The target is a DUF3781 domain-containing protein from Solobacterium.

Target sequence: MNTTPEGLIRIKESLNSDIEDVVEYCKNKIRDKNCKISREGKNWICITDDIKIIVNACGYTIIAAKKLQKQ

Starting minibinder sequence: MSAKDFAKELRERAKNLPPKHRKAAFILADKVENTKLPNESPGEIMMHSLSAFQKLFPDADDDEKSSIKNLIMDIAS

Computed backbone of the complex, before any changes:
């Protein structure tokens, strides 16, 4: 599982610029017992307690991660 | 790694799990081995297996979820 240079920037801006290894961070979130995984078109959608991770299925590339809104 | 190679490794490592988790892992391995994947990259196998586990065992407790998901991701790494 990888990310792109653009994905790296996008994820750090959306979550936390201090994340050293974005791919490992996202993999750990996917390991979370509460992470729900579904497929939407060309993407895998991973919903955790606090973030949503989008993985493109064609290249297994993390393309986005963003904070889930609390409400 | 092929889906068959993944399923073989999953069954091998599952032998070290408690009987409840081992049974779930064997069922998952059979499902993964018999599913046609768009490609057999480690990432496709990992995400498909995680999704299939949730579908097969929606009522799994936290210990079972942790054991099986960690196993899947460790093999696919």
């Amino acid at each position: 599982m990888n990310t792109t240079p653009e994905g790296l920037i996008r994820i750090k801006e959306s979550l936390n610029s201090d994340i050293e290894d974005v791919v490992e961070y996202c993999k750990n979130k996917i390991r979370d017992k509460n992470c729900k995984i579904s497929r939407e078109g060309k993407n895998w959608i991973c919903i955790t307690d606090d973030i949503k991770i989008i993985v493109n299925a064609c290249g297994y590339t993390i393309i986005a991660a963003k904070k889930l809104q609390k409400q | 790694m092929s889906a068959k190679d993944f399923a073989k490794e999953l069954r091998e490592r599952a032998k070290n799990l408690p009987p409840k988790h081992r049974k779930a892992a064997f069922i998952l391995a059979d499902k993964v081995e018999n599913t046609k994947l768009p490609n057999e990259s480690p990432g496709e196998i990992m995400m498909h297996s995680l999704s299939a586990f949730q579908k097969l065992f929606p009522d799994a407790d936290d210990d079972e979820k942790s054991s099986i998901k960690n196993l899947i991701m460790d093999i696919a790494s």

All structures, and every judgment of how a mutation affected binding, were computed rather than measured.

Round 1 made the mutation Gln54Val in helix 3 of the binder, which the model said likely diminished binding. Gln54 had formed hydrogen bonds to the backbone of the target's Cys35 and Ile37. Valine could not be placed with confidence, but its short hydrocarbon side chain cannot make such bonds, which may account for the loss. The starting design remained the incumbent, the best so far.

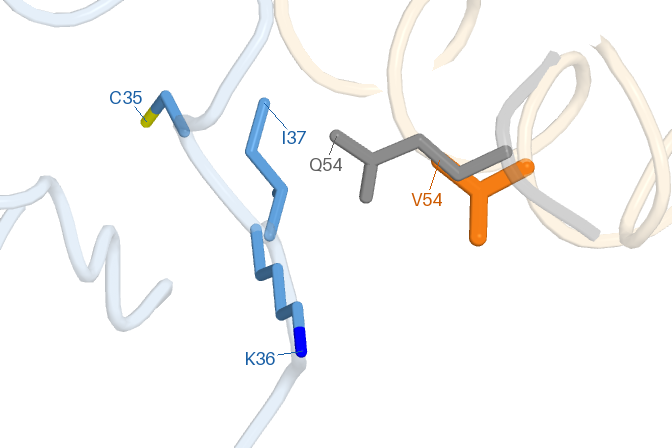
Gln54Val beside target Cys35, Lys36 and Ile37, with the old side chain in gray, the new one in orange and target residues in blue. Only one of the repeated predictions is pictured each time, with dashes for its possible hydrogen bonds; some don't hold up in repeat predictions, and the text doesn't count them.

In round 2, the complex bearing Met47Phe, also in binder helix 3, was predicted to be tighter than the incumbent's. Methionine had rested against the target's Ile37, Trp44 and Tyr60. Phenylalanine kept these partners and also reached Met1, Ile30, Cys46 and Val55. The broad ring probably filled this hydrophobic pocket more completely, outweighing the loss of the hydrogen bond from binder Gln54 to target Cys35. The mutation was carried forward.

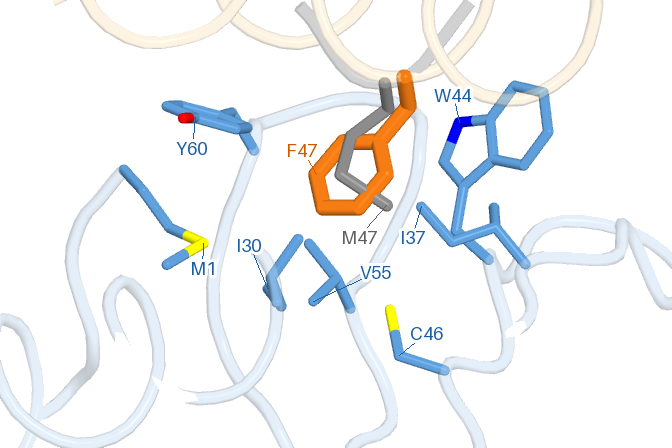
Met47Phe among target Met1, Ile30, Ile37, Trp44, Cys46, Val55 and Tyr60.

Round 3 put Ser51Ala in the same helix and was expected to leave affinity about the same. Serine had lain against the target's Trp44, whereas alanine only grazed it. The serine hydroxyl had made no hydrogen bond to the target, so removing it presumably cost little. The incumbent kept Ser51.

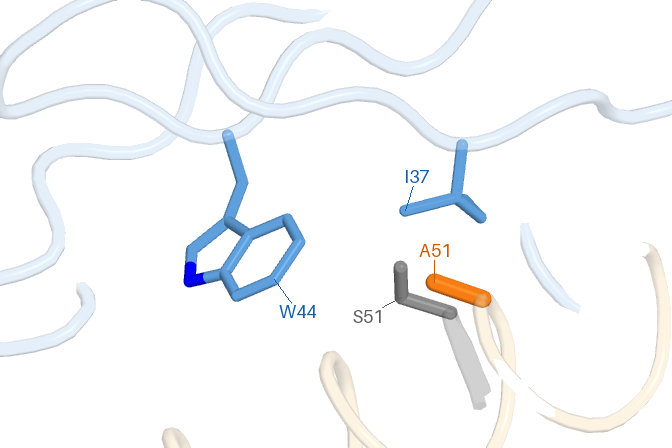
Ser51Ala beside target Ile37 and Trp44.

Round 4 introduced Glu44Pro in binder helix 3, and by the model's account it likely enhanced binding. In the incumbent, glutamate had formed a salt bridge with the target's Arg39; proline instead sat against target Tyr60. Binder His48 also gained contact with target Trp44, while binder Lys69 lost its packing against target Arg31. Proline usually disrupts the middle of a helix but is often tolerated near its start, and here its compact ring may have suited the aromatic surface. This design became the incumbent.

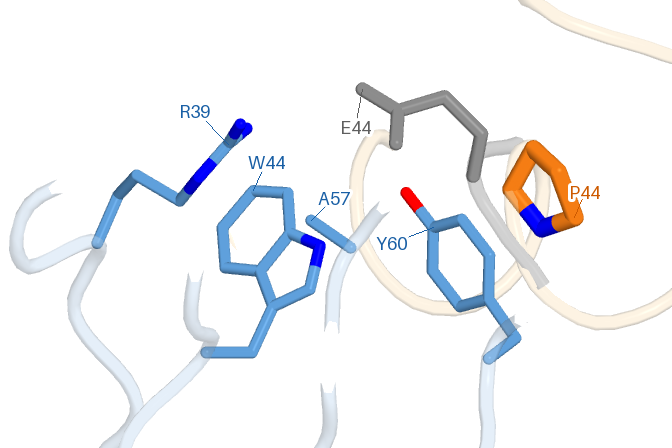
Glu44Pro with target Arg39, Trp44, Ala57 and Tyr60.

Round 5 tested Met73Tyr in binder helix 4, giving a modelled complex that was likely looser than the incumbent's. Methionine had touched the target's Lys27, Ile30 and Arg31. Tyrosine kept Ile30 and Arg31 and added hydrogen bonds to their backbone, but lost Lys27. Binder Lys69 gained a bond to the backbone of target Lys33, while binder Asn70 stopped packing against Arg31. The bulky ring may have fitted poorly, a cost that extra hydrogen bonds need not repay. Met73 stayed.

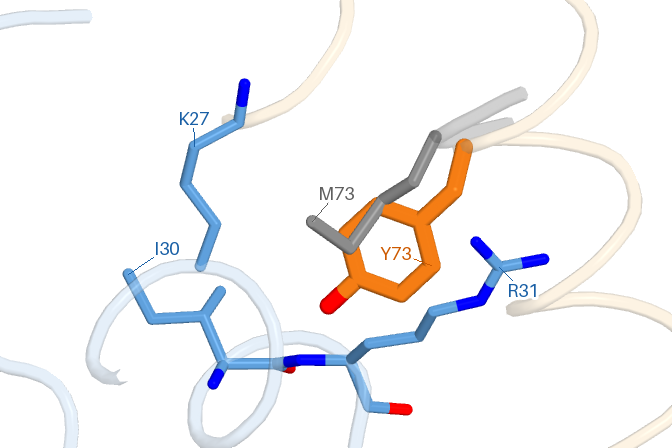
Met73Tyr beside target Lys27, Ile30 and Arg31.

In round 6, Asp62Ala in binder helix 4 was expected to leave affinity essentially intact. Both side chains leaned on the target's Lys33, suggesting that the negative charge added little. Binder Lys65 came close to the similarly charged target Lys36, without an evident penalty. The mutation was not adopted.

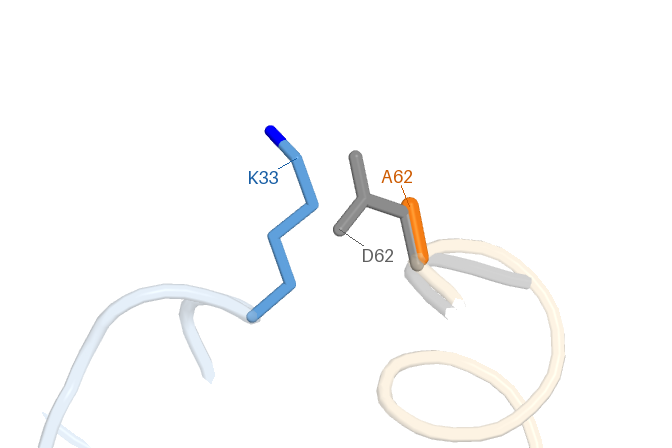
Asp62Ala next to target Lys33.

Round 7 tried Pro44Phe in the binder, which according to the model likely weakened binding. Phenylalanine met the target's Tyr60 just as proline had, so the contacts did not explain the difference. Proline's restraint on the backbone may have mattered, and the incumbent retained it.

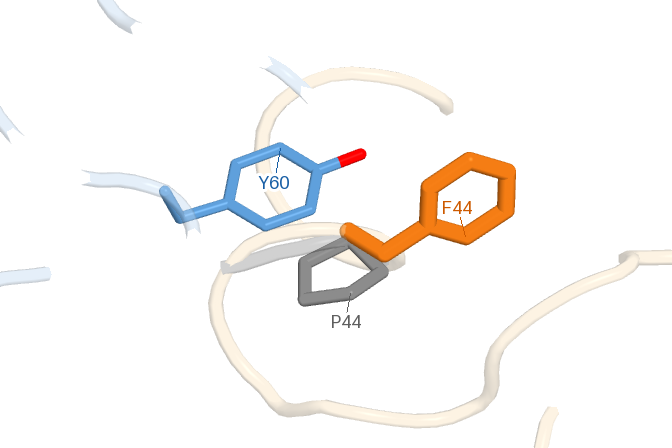
Pro44Phe next to target Tyr60.

With Phe47Tyr in the binder, the complex of round 8 was predicted to be far looser than the incumbent's. Tyrosine still touched the target's Ile30, Trp44, Val55 and Tyr60 and picked up Ile37, which phenylalanine no longer contacted in this incumbent, but it lost Met1 and Cys46. Binder Asn39 gained a hydrogen bond to the backbone of target Cys58. Tyrosine differs only by a hydroxyl, and burying that polar group with no bonding partner on the target was probably costly. Phe47 was kept.

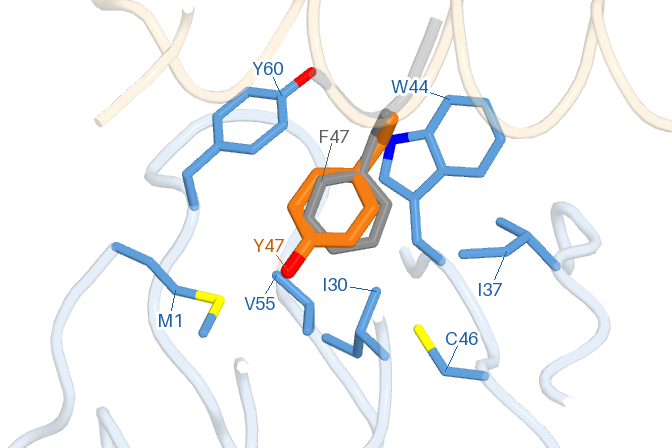
Phe47Tyr among target Met1, Ile30, Ile37, Trp44, Cys46, Val55 and Tyr60.

In round 9, Met73Val in the binder was expected to raise affinity. Valine stayed against the target's Lys27 and Arg31 but gave up Ile30. Nearby, binder Lys69 gained packing against Arg31 and a hydrogen bond to the backbone of target Lys33, while binder Asn70 lost its packing against Arg31. The latter two shifts had also accompanied tyrosine, so a likelier explanation was that a compact side chain let helix 4 settle better against the target's helix. Val73 joined the incumbent.

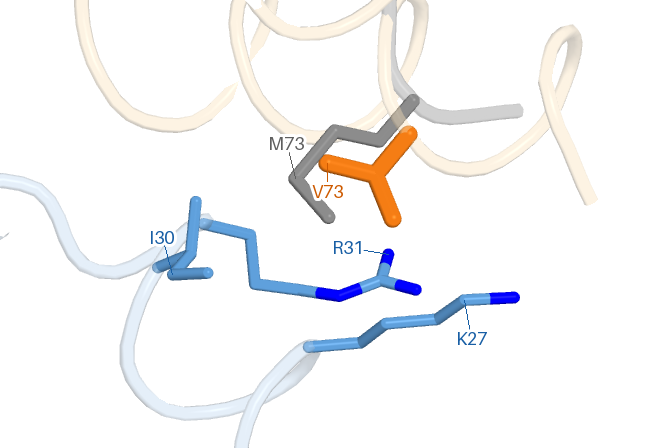
Met73Val beside target Lys27, Ile30 and Arg31.

Round 10 made His48Tyr in binder helix 3, and the model indicated that it likely reduced binding. Histidine had rested on the target's Trp44, which tyrosine only brushed. The larger ring perhaps could not take up the same position. His48 remained.

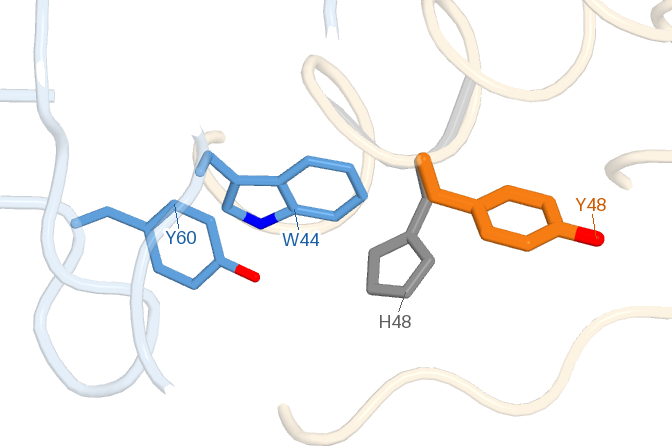
His48Tyr near target Trp44 and Tyr60.

Round 11 placed Lys69Asn in binder helix 4, and the computed complex was likely looser than the incumbent's. Lysine had lain along the target's Arg31 and hydrogen-bonded to the backbone of Asp32, Lys33 and Cys35 in the adjoining loop. Asparagine kept the Arg31 packing but bonded to the backbone of Arg31 and Asp32. Binder Gln54 regained its bond to Cys35, and binder Ser51 lost contact with target Ile37. Lysine's long reach and charged tip probably served the loop's carbonyl oxygens better, and it was retained.

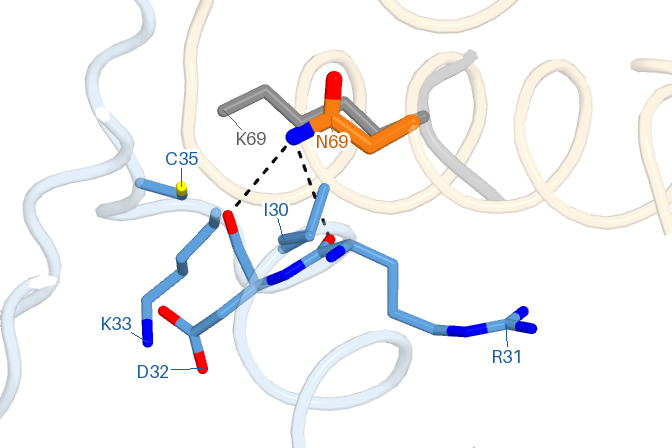
Lys69Asn with target Ile30, Arg31, Asp32, Lys33 and Cys35.

In round 12, Asp74Ala in binder helix 4 was expected to lower affinity sharply. Aspartate had formed a salt bridge with the target's Arg31, whereas alanine made no lasting contact. Hydrogen bonds from binder Asn70 to Arg31 and from binder Lys69 to the backbone of target Lys33 also disappeared. Unlike binder Asp62, this acid seemed to organize its surroundings, perhaps by holding the arginine in place. The incumbent was unchanged.

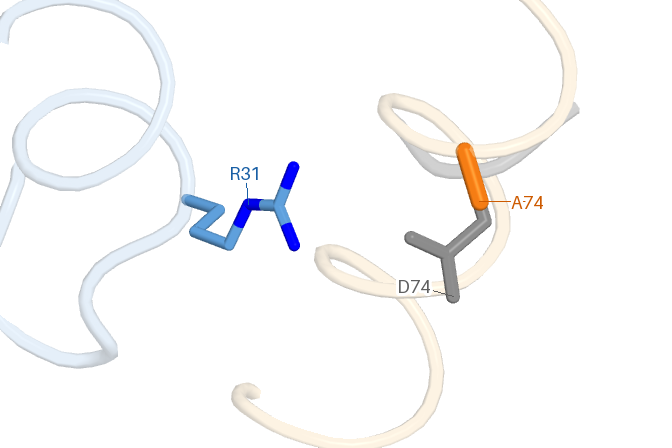
Asp74Ala next to target Arg31.

Round 13 introduced Leu50Tyr in binder helix 3, which the model said likely diminished binding greatly. Both residues touched the target's Ile37, and tyrosine added a hydrogen bond to the backbone of target Ile30. However, binder Ser51 and Val73 parted from target Ile37 and Lys27 respectively, and binder Asn70 lost its hydrogen bond to target Arg31. Losses on both helices suggested that the larger ring had wedged the surfaces apart. Leu50 stayed.

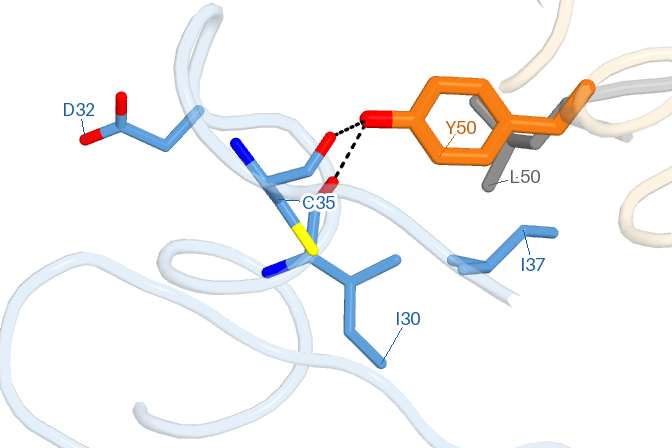
Leu50Tyr with target Ile30, Asp32, Cys35 and Ile37.

In round 14, the binder bearing Gln54Phe was predicted to form a much looser complex than the incumbent. Phenylalanine preserved glutamine's packing against the target's Lys36 and Ile37 but could not bond to the Ile37 backbone. Binder Lys69 switched a backbone bond from target Lys33 to Ile30, and binder Ser51 and Val73 again lost target Ile37 and Lys27. Covering a strand's backbone without satisfying its polar groups was a plausible penalty. The mutation was dropped.

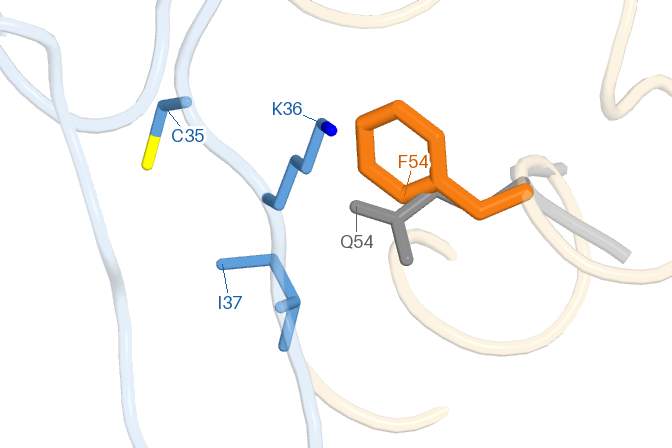
Gln54Phe beside target Cys35, Lys36 and Ile37.

Round 15 tested Val73Leu in the binder, which was expected to reduce affinity substantially. Leucine held on to the target's Arg31 but not Lys27. Binder Lys69 lost its contacts with target Arg31 and Lys33, and binder Ser51 left target Ile37, although binder Phe47 and Asn70 gained packing against Ile37 and Arg31 respectively. Together with methionine and tyrosine, leucine suggested that hydrophobicity alone was insufficient and that valine's short, branched shape fitted best. Val73 was kept.

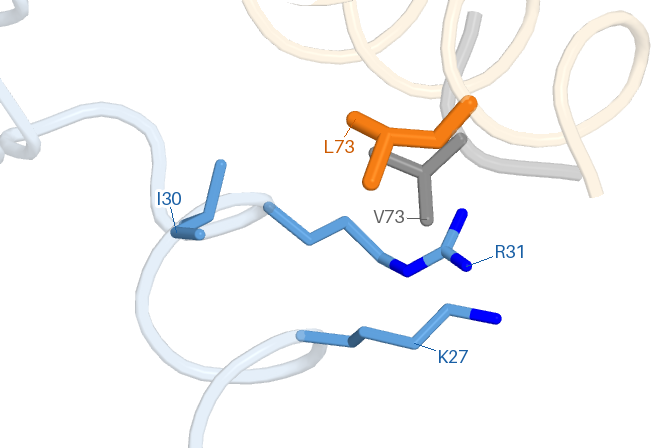
Val73Leu beside target Lys27, Ile30 and Arg31.

Round 16 made Gln54Asn in the binder, and from what the model said, it likely weakened binding by a wide margin. Asparagine only skimmed the target's Cys35, Lys36 and Ile37, without glutamine's bond to the Ile37 backbone. Binder Ser51 and Val73 also lost target Ile37 and Lys27. The same amide on a side chain one carbon shorter apparently could not span the gap. Gln54 remained.

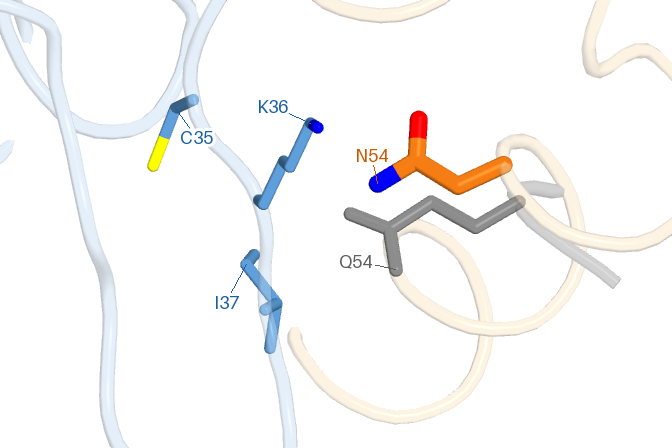
Gln54Asn beside target Cys35, Lys36 and Ile37.

With Phe47Leu in the binder, the modelled complex of round 17 was likely far looser than the incumbent's. Leucine retained the target's Trp44, Val55 and Tyr60 but fell short of Met1, Ile30 and Cys46, while binder Ser51 and Val73 came away from target Ile37 and Lys27. Like methionine, it probably left part of the pocket unfilled. The incumbent kept Phe47.

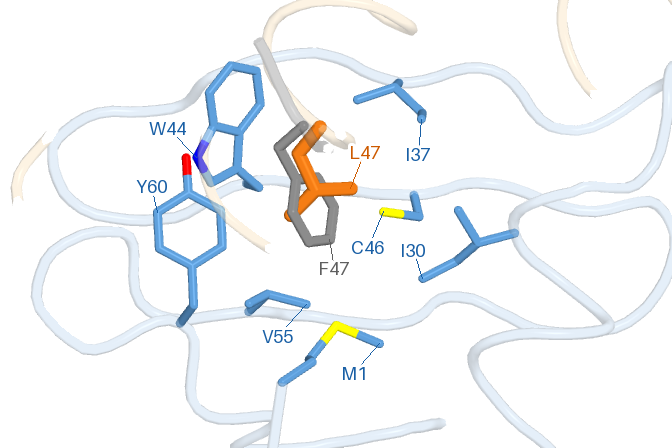
Phe47Leu among target Met1, Ile30, Ile37, Trp44, Cys46, Val55 and Tyr60.

The best design overall combined Glu44Pro, Met47Phe and Met73Val. It was predicted to bind far better than the starting design, and its interface was modelled with confidence.

Final minibinder sequence: MSAKDFAKELRERAKNLPPKHRKAAFILADKVENTKLPNESPGPIMFHSLSAFQKLFPDADDDEKSSIKNLIVDIAS

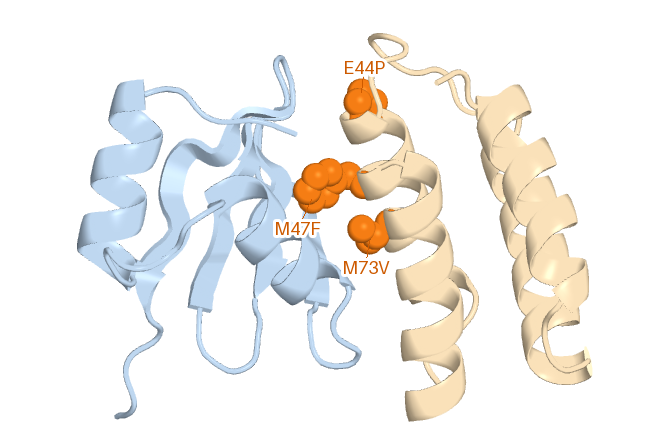
The whole final complex, with the target in pale blue, the binder in pale orange and the side chains that differ from the start as orange spheres.

For this target, the predictions favored a binder whose helix 3 fills the hydrophobic pocket around target Trp44, Val55 and Tyr60 with a large, nonpolar ring. Phe47 did so better than methionine, leucine or tyrosine. Around it, the binder fared best with proline at 44 against target Tyr60, histidine rather than tyrosine at 48 against target Trp44, and leucine rather than tyrosine at 50 against target Ile37. At binder position 54, both the amide and the length of glutamine appeared necessary to bond to the target's strand.

On binder helix 4, the predictions favored a long hydrogen-bond donor, Lys69, for the backbone of the target's loop; a compact Val73 against target Lys27 and Arg31; and an acidic Asp74 paired with that arginine. Binder positions 51 and 62 tolerated alanine without benefit. The predictions argued against adding a hydroxyl to the ring in the pocket, shortening the side chains that reach the target's backbone, removing the Asp74 salt bridge, or putting bulky rings at binder positions 44, 48, 50, 54 and 73, even where they offered a new hydrogen bond.